Shaping a nanobody to an Rv3235 family protein

The site on this target, an Rv3235 family protein from Micrococcaceae, posed a problem of mixed chemistry. Its largely helical surface placed hydrophobic side chains beside hydroxyls, acids and bases, so a binder had to cover the greasy parts without leaving polar groups buried and unpaired. All structures and effects on binding described here came from a prediction model, and none from a laboratory experiment.

Target sequence: MDRIFRRPAVTASERKTVLELSHAVSRAVFEIIAGYRSVGQLAFVMEPECVKKLRAQAILQTGGYTLQPEPGTSHGQVRSLHLWPTLSGAYECSVIVAFKHRVRAVALRIEPWHGRWQITNVEMI

Starting nanobody (VHH): DVQLVESGGGLVQPGGSLRLSCAASESLSSIHILAWYRQGPGEQRELVAVIIGETNTKYADSVKGRFTISRDNAKNMVYLLMSNLRPEDTAVYYCNRFLGYPWGQGTQVTVSS

Predicted complex (target, then binder):
């Protein structure tokens, strides 16, 4: 038996797409919570229930999308990003984002959905 | 950081078509997720189209079926083909990495009779 059953190989292109998506979203969720990015921008790549949860959190913390960002004061920098493919074809991701005065963490789950990638869970710490 | 410069805006009548271009300062092949945004008068900037890789696209409901995002990595260009334009499509249009910074000058599209 020379063949081993494997899930489809993770391609460099697939991993790069998920990495770039995770990087972008991890910064954006904190901008949404801070009130200067519309959660609607994440609806392009995020499961509806996850968007709804994030919107509710933003409303509770800052009243929602009501601010214009000042240059340089709101943009986090990704300090580390760890990405793990799962046997189901999803990815788990943990990201450390540095801001001027503090460091924040976010965990993401990214799943294949209809030939695309969709974020199905976001947990900010 | 990649610089992205928008062009191709102008005045067009309702029902007309326009193709916006976005020139990248570096190879686009290293950037997998690109987007077009717009900001209308007195409005917040909104995302209108995203392209992931070469063929995976998503659109805002307000432009779905009328706008097409595409990319040409050989020319380092991103495009937005806009058809059946409406007065509410009037805005400054911006190209960027998905959820990226900074913003360019944008290109003005005005839909008016």
């Amino acid at each position: 038996m020379d063949r081993i059953f494997r899930r489809p190989a993770v391609t460099a292109s697939e991993r790069k797409t998920v990495l770039e998506l995770s990087h972008a979203v991890s910064r954006a969720v904190f901008e949404i919570i801070a009130g200067y990015r519309s959660v609607g921008q994440l609806a392009f790549v995020m499961e509806p229930e996850c968007v709804k949860k994030l919107r509710a959190q933003a409303i509770l913390q800052t009243g929602g999308y009501t601010l214009q960002p000042e240059p340089g004061t709101s943009h986090g920098q990704v300090r580390s990003l760890h990405l793990w493919p799962t046997l189901s074809g999803a990815y788990e991701c943990s990201v450390i984002v540095a801001f001027k005065h503090r460091v924040r963490a976010v965990a993401l789950r990214i799943e294949p959905w209809h030939g695309r990638w969709q974020i199905t869970n976001v947990e900010m710490i | 950081d990649v610089q992205l410069v928008e062009s191709g805006g102008g005045l067009v009548q309702p029902g007309g078509s326009l193709r916006l271009s976005c020139a990248a300062s570096e190879s686009l092949s290293s950037i997998h997720i690109l987007a077009w945004y717009r900001q209308g008068p007195g409005e917040q900037r909104e995302l209108v189209a995203v392209i992931i890789g070469e063929t995976n696209t998503k659109y805002a409901d307000s432009v779905k079926g009328r706008f097409t995002i595409s990319r040409d990595n050989a020319k380092n260009m991103v495009y937005l083909l806009m058809s059946n334009l409406r007065p509410e499509d009037t805005a400054v249009y911006y190209c960027n990495r998905f959820l990226g910074y900074p913003w360019g000058q944008g290109t003005q599209v005005t839909v008016s009779s």

Residues were numbered sequentially along each chain, not by an antibody scheme. Each round made replacements in the best design so far, called the reference, and was judged against it.

Round 1. Think of I31V as a neutral edit for predicted binding. In CDR1, the binder's I31 only grazed the target's E20, and valine, one carbon smaller, did the same. The binder's L99 lost its contact with target A28 at no evident cost. The starting design remained the reference.

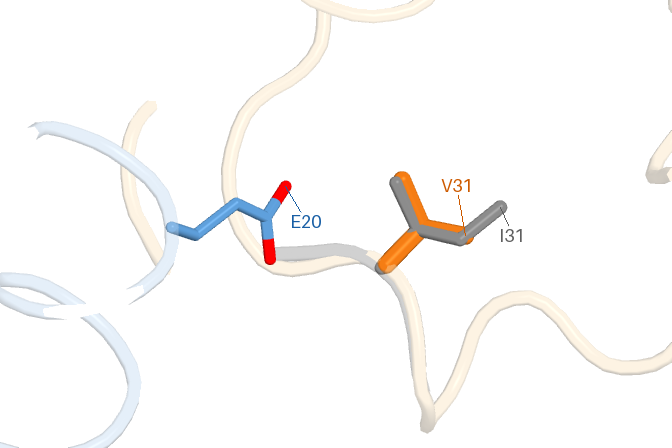
I31V beside target E20, with the old side chain in gray, the new one in orange and target residues in blue. In every panel, a dashed line is a polar contact in that particular model; a bond that most other predictions lack is treated as absent in the text.

Round 2. Once T57V/Y101P was made, the predicted interaction with the target was undermined. In CDR2, the backbone of T57 had hydrogen-bonded to target R116, which valine hardly reached. In CDR3, Y101 had rested against target E31 and H75, whereas proline met R27 and H75. Framework Q44 also left target Y65. Either replacement could have been responsible, and neither was kept.

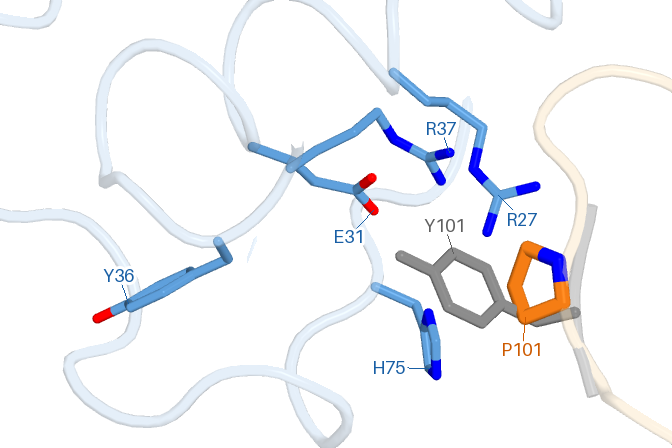
Y101P with target R27, E31 and H75.

Round 3. By the model's reckoning, I31K/L99Y made a far weaker binder than the reference. In CDR3, L99 had nestled among target A24, V25, A28, R37 and L42, with a backbone hydrogen bond to R37. The variant docked differently, its tyrosine against target E123 and its lysine skimming target S80 and I96. A large ring may have been a poor fit for the leucine's pocket, although the lysine could have contributed. The pair was discarded.

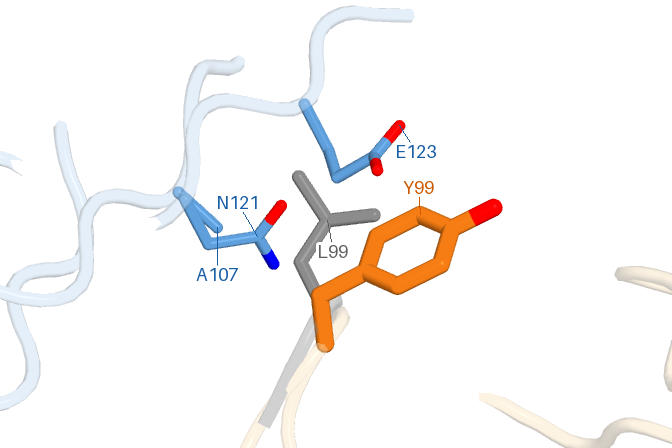
L99Y near target A107, N121 and E123, with the old binder laid onto the new pose.

Round 4. Think of H32Y/L99S as a large downgrade to predicted binding. In CDR1, H32 had lain against target K16 and hydrogen-bonded to T17 and, through its backbone, to E20. The model could not place the variant reliably, so no new contacts could be read. Small, polar serine would probably have left the leucine's pocket underfilled, but its effect could not be separated from the tyrosine's. The reference stood.

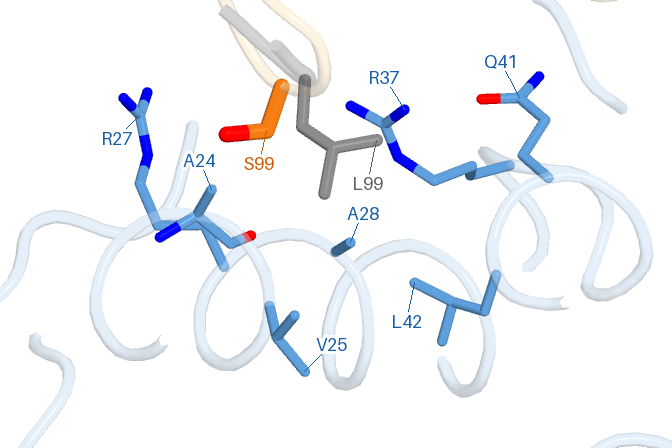
L99S with target A24, V25, A28, R37 and L42.

Round 5. Once R97A was made, the modelled interaction was severely undermined. No trustworthy pose emerged, although R97, at the base of CDR3, had made no lasting contact with the target. The contacts therefore did not explain the loss. The arginine may have supported the loop's shape or offered a favorable charge near target E20, and it was retained.

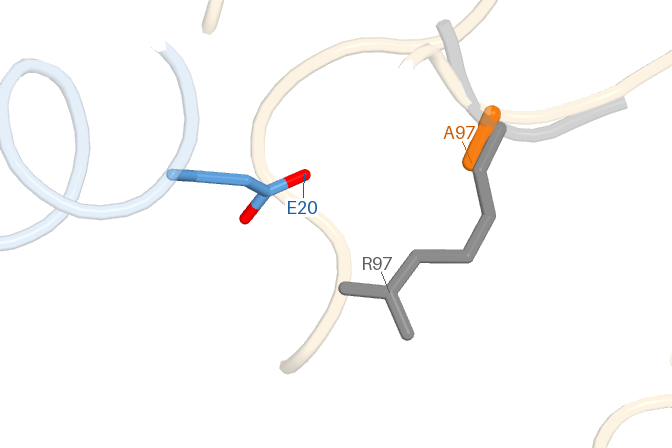
R97A and target E20, with the variant laid onto the earlier design's pose.

Round 6. The model reckoned the L99D variant a far weaker binder than the reference, and found no convincing placement for it. Here the change at binder position 99 stood alone. Aspartate resembles leucine in outline, but burying its charge among target A24, V25, A28 and L42 would mean giving up water for little return. That cost probably outweighed any attraction to target R37. Leucine stayed.

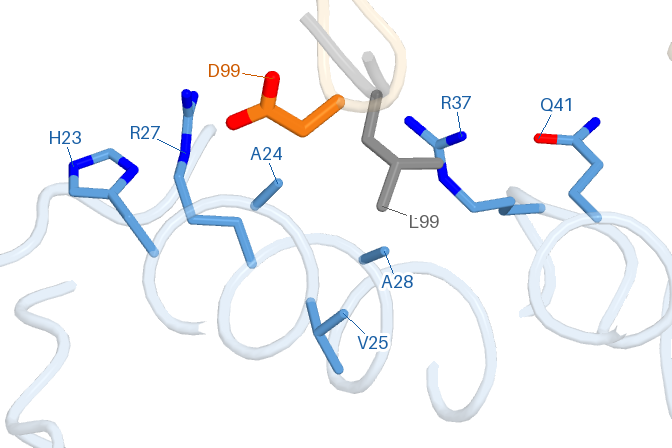
L99D with target A24, V25, A28 and R37.

Round 7. Think of R97K/L99W as a steep downgrade to expected binding. The model again failed to settle on a pose. Lysine preserved the charge of R97 but not its flat guanidinium group, while tryptophan preserved the hydrophobicity of L99 with much more bulk. Crowding in the pocket and poorer loop support were both plausible, and neither replacement went forward.

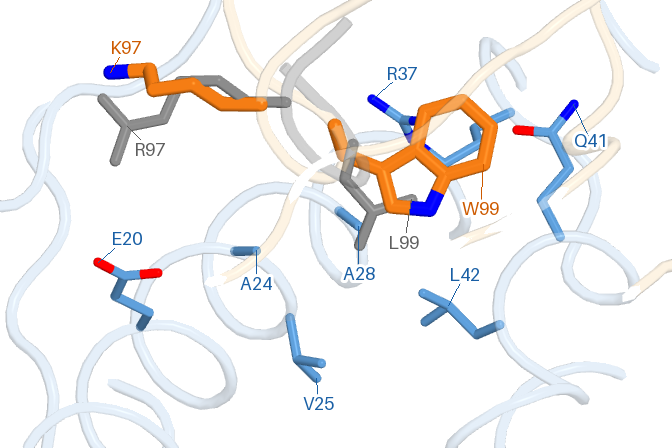
R97K/L99W with target E20, A24, V25, A28, R37 and L42.

Round 8. With H32R made, the predicted interaction was strengthened. Arginine kept the histidine's hydrogen bond to target T17 and backbone bond to E20, added a hydrogen bond to S13, and stretched along K16, T17 and E20. Its long, flexible chain probably covered this helix better than a compact ring could. Elsewhere, the binder's R45 and N56 gained hydrogen bonds to target Q41 and G115 respectively, while its Q44 left Y65. This variant became the reference.

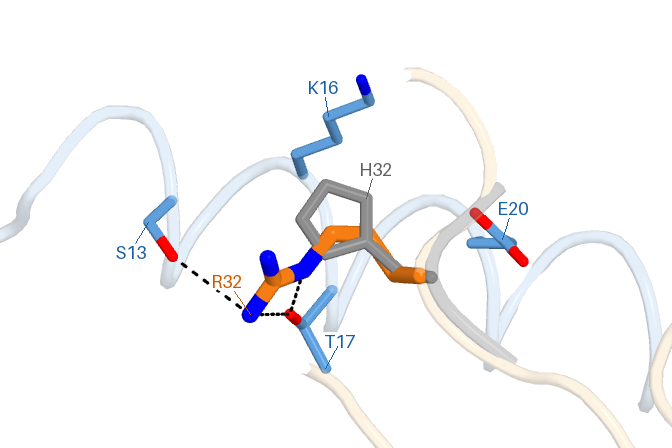
H32R with target S13, K16, T17 and E20.

Round 9. By the model's reckoning, L99K/Y101L bound far more weakly than the reference, with no dependable pose. In the reference, Y101 hydrogen-bonded to target R27 and E31 and leaned on R27 and H75. A leucine side chain could make no such bonds, and lysine at 99 would have brought a positive charge into a hydrophobic pocket next to target R37. Either could have done the damage, and both were dropped.

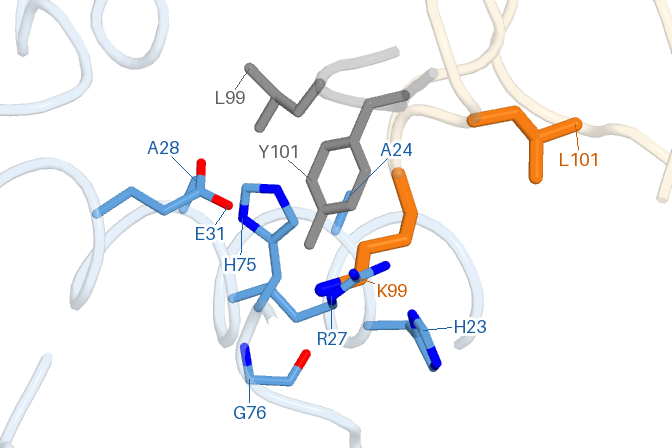
L99K/Y101L near target A24, R27, A28, E31 and H75, with the variant laid onto the earlier design's pose.

Round 10. Think of R32M/K58R as neutral for predicted binding. Methionine gave up the hydrogen bonds to target S13 and T17 but still lay along K16, T17 and E20, with the backbone bond intact. In CDR2, R58 held target F44 as K58 had, by packing and a hydrogen bond to its backbone, and also pressed against the like-charged target R116. Unless the replacements offset each other, coverage of the helix mattered more at position 32 than side-chain hydrogen bonds. The reference was unchanged.

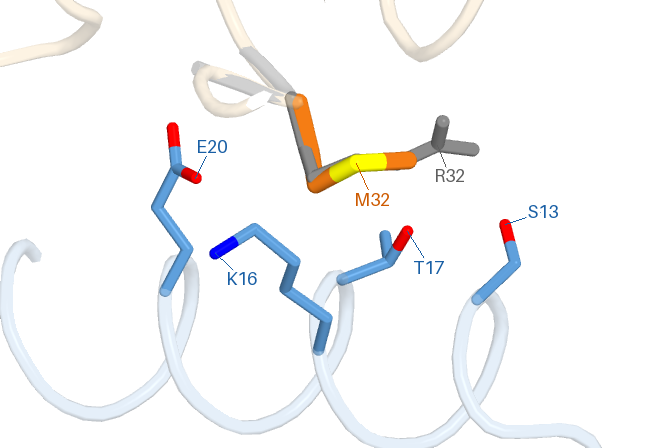
R32M with target S13, K16, T17 and E20.

Round 11. Once T55R was made, the modelled interaction was about as strong as in the reference. Neither threonine nor arginine at this CDR2 position engaged the target consistently, so the added charge apparently had no partner. Small shifts in contacts elsewhere brought no net benefit, and the replacement was not adopted.

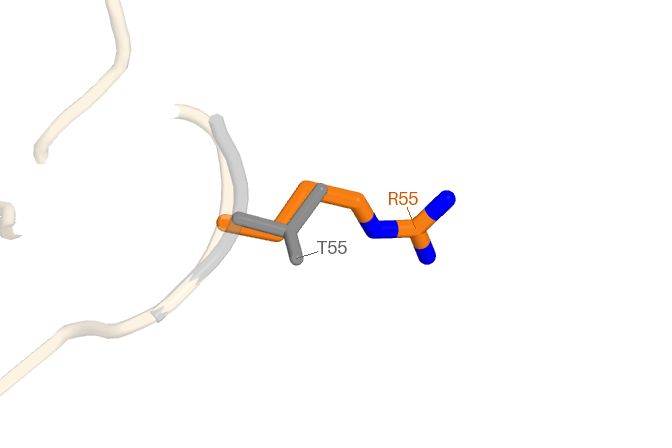
T55R, with no target residue close enough to be drawn.

Round 12. The R32L variant was, by the model's reckoning, a far weaker binder than the reference. Leucine touched only target T17, and the backbone hydrogen bonds from binder positions 32 and 33 to target E20 both vanished. Since methionine had been tolerated, hydrophobicity alone was an unlikely cause. The shorter, branched side chain probably could not lie along the helix while leaving the CDR1 backbone in place. Arginine stayed.

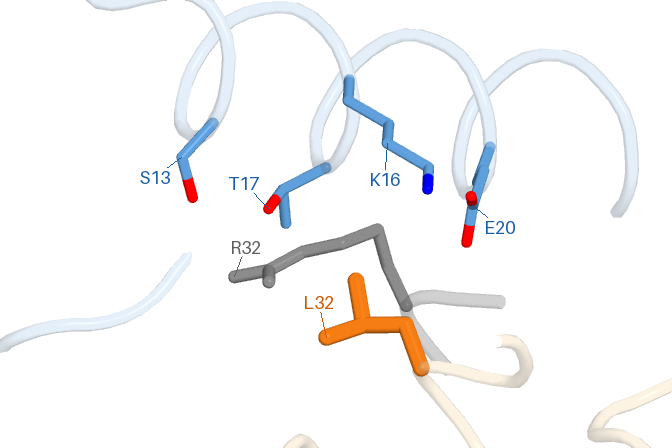
R32L with target S13, K16, T17 and E20.

Round 13. Think of S29D/S30Y as a neutral change for expected binding. These CDR1 serines had only brushed the target, S29 at K16 and S30 at K16 and E20. Aspartate formed no lasting salt bridge with K16, and tyrosine merely skimmed E20. Both positions seemed too peripheral for charge or bulk to count, and the serines were kept.

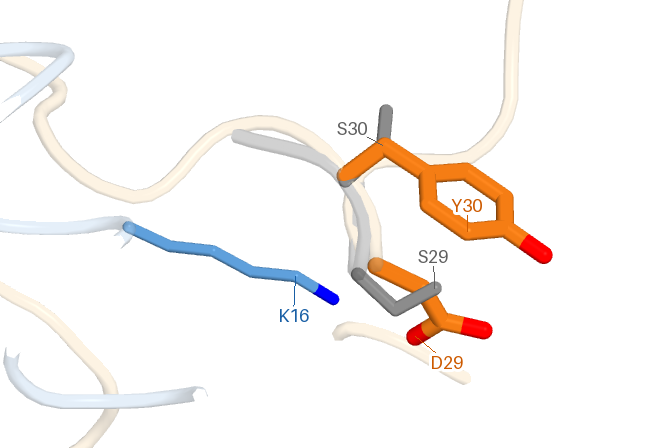
S29D/S30Y with target K16.

Round 14. Once R32K/I33V was made, the predicted interaction was weakened. Lysine still followed target K16, T17 and E20 but lacked arginine's hydrogen bonds to S13 and T17. Valine, like I33, contacted target E20 and L21 and bonded to E20 through its backbone. Farther off, the binder lost its bonds to target Q41 and G115, and its L99 slipped from V25. Methionine had managed without the side-chain bonds, so looser packing by valine was a possible cause, though an untested one. The pair was rejected.

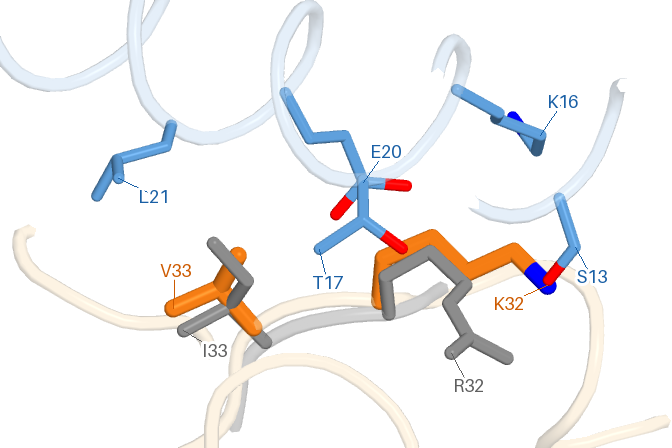
R32K/I33V with target S13, K16, T17, E20 and L21.

Round 15. By the model's reckoning, Y101P on its own gave a weaker binder than the reference. Proline retained contact with target H75 but lost the tyrosine's hydrogen bonds to R27 and E31, and the binder's K58 no longer bonded to the backbone of target F44. Proline's short reach and constrained backbone probably suited this polar patch poorly, which could also account for round 2. Tyrosine remained.

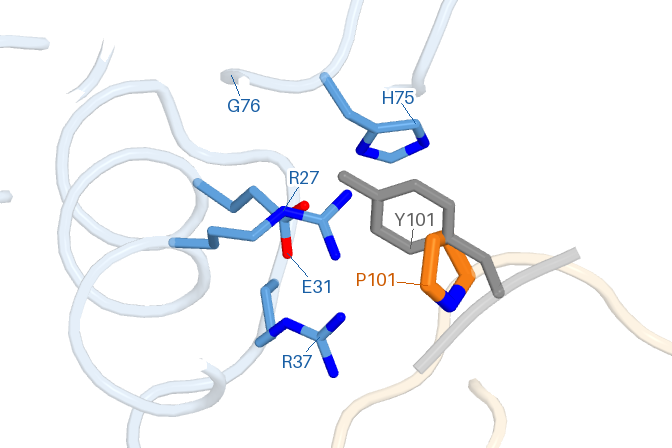
Y101P with target R27, E31, R37 and H75.

Round 16. Think of T57L as neutral for modelled binding. The backbone hydrogen bond from binder position 57 to target R116 disappeared and leucine found no steady partner, while the binder's K58 came to rest against R116. The lost bond thus appeared dispensable, further pointing to the proline in round 2. The reference did not change.

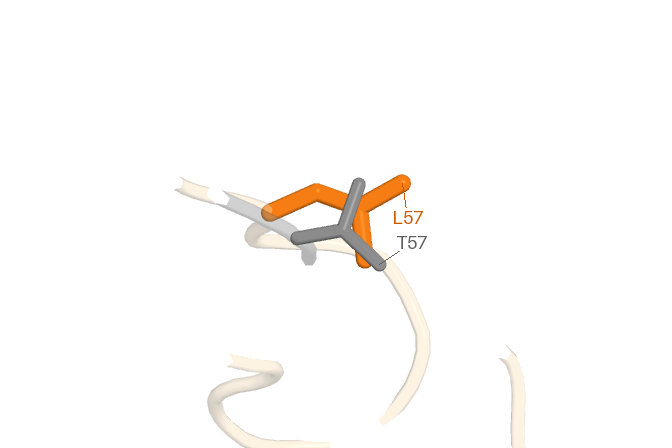
T57L, with no target residue near enough to appear.

Round 17. With I31R/Y101D made, the predicted interaction was badly undermined. Arginine at 31 only grazed target E20, as isoleucine had. Aspartate at 101 surrendered the tyrosine's packing and hydrogen bonds and placed a negative charge close to target E31. That loss and repulsion offered the likelier explanation, although neither replacement was tested alone. Both were discarded.

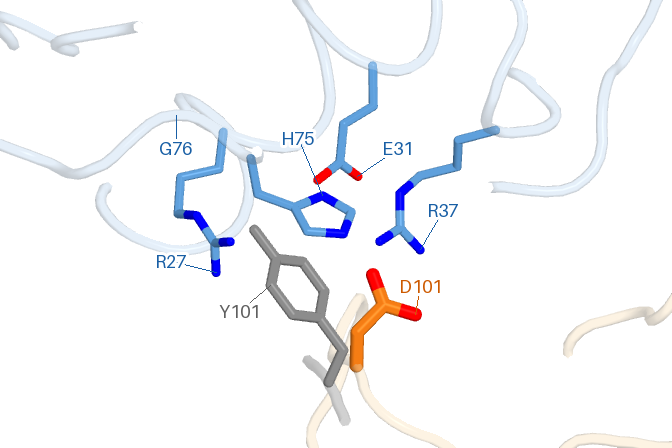
Y101D with target R27, E31, R37 and H75.

Round 18. The model reckoned I31V/G53D a stronger binder than the reference. Valine at 31 again made only glancing contact with target E20. In CDR2, G53 had not engaged the target, whereas aspartate packed against target T17 and hydrogen-bonded to it, a short carboxylate being a natural partner for a threonine hydroxyl. Because I31V alone had been neutral in round 1, G53D probably supplied the gain. Both were carried into the new reference.

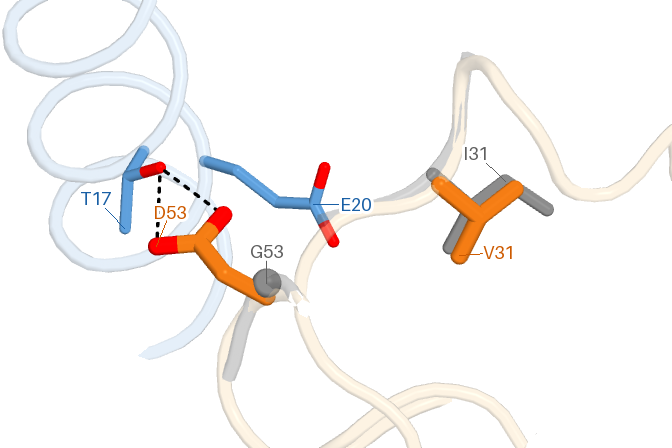
I31V/G53D with target T17 and E20.

Round 19. Think of I33V/D53K as a downgrade to predicted binding. Valine preserved the contacts of I33 with target E20 and L21. The longer lysine hydrogen-bonded to target S13 but abandoned T17, apparently overshooting the partner that aspartate had fitted. However, I33V had also been present in the decline of round 14, so the cause remained uncertain. Neither was kept.

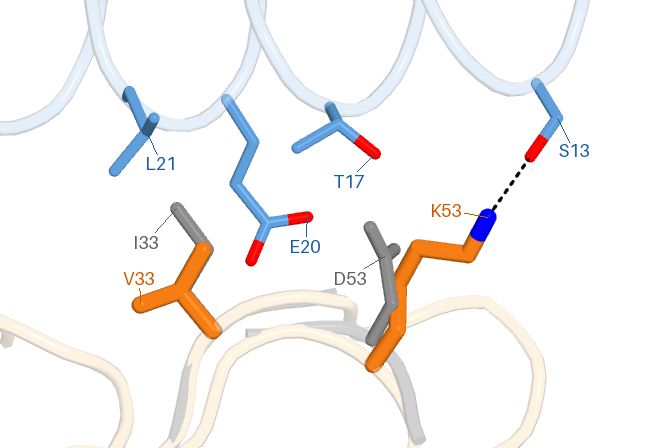
I33V/D53K with target S13, T17, E20 and L21.

The best design overall was that of round 18, carrying I31V/H32R/G53D. It was predicted to bind far better than the start, and its interface was modelled with confidence.

Final nanobody: DVQLVESGGGLVQPGGSLRLSCAASESLSSVRILAWYRQGPGEQRELVAVIIDETNTKYADSVKGRFTISRDNAKNMVYLLMSNLRPEDTAVYYCNRFLGYPWGQGTQVTVSS

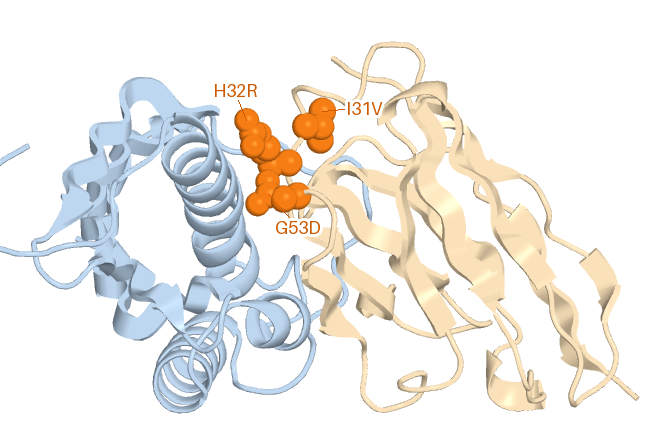
The whole final complex, with the target in pale blue, the binder in pale orange and the side chains that differ from the start as orange spheres.

For this target, the predictions favored a binder that filled the hydrophobic pocket and followed the helix leading to it. They favored leucine at binder position 99, among target A24, V25, A28 and L42, where every variant with a charged, small polar or aromatic substitute fared far worse, though only aspartate was tried alone. At 32 they favored a long, unbranched side chain along target K16, T17 and E20, with arginine the best supported and methionine a possible alternative. Isoleucine was the safer choice at 33, its backbone bonded to target E20. A short hydrogen-bond acceptor, aspartate, suited 53 opposite target T17, and tyrosine suited 101 beside target E31 and H75.

The binder's F98 on target L21 and V45, its L47, V50 and K58 around target F44, and its N56 at target G115 and R116 completed the core of the modelled interface, although these were little tested. Binder positions 29, 30, 55 and 57 offered no predicted gain from the replacements tried, nor did 31 on its own. The predictions argued against leucine at 32, charge at 99, proline or an acid at 101, and the removal of R97, which mattered even without a steady contact with the target.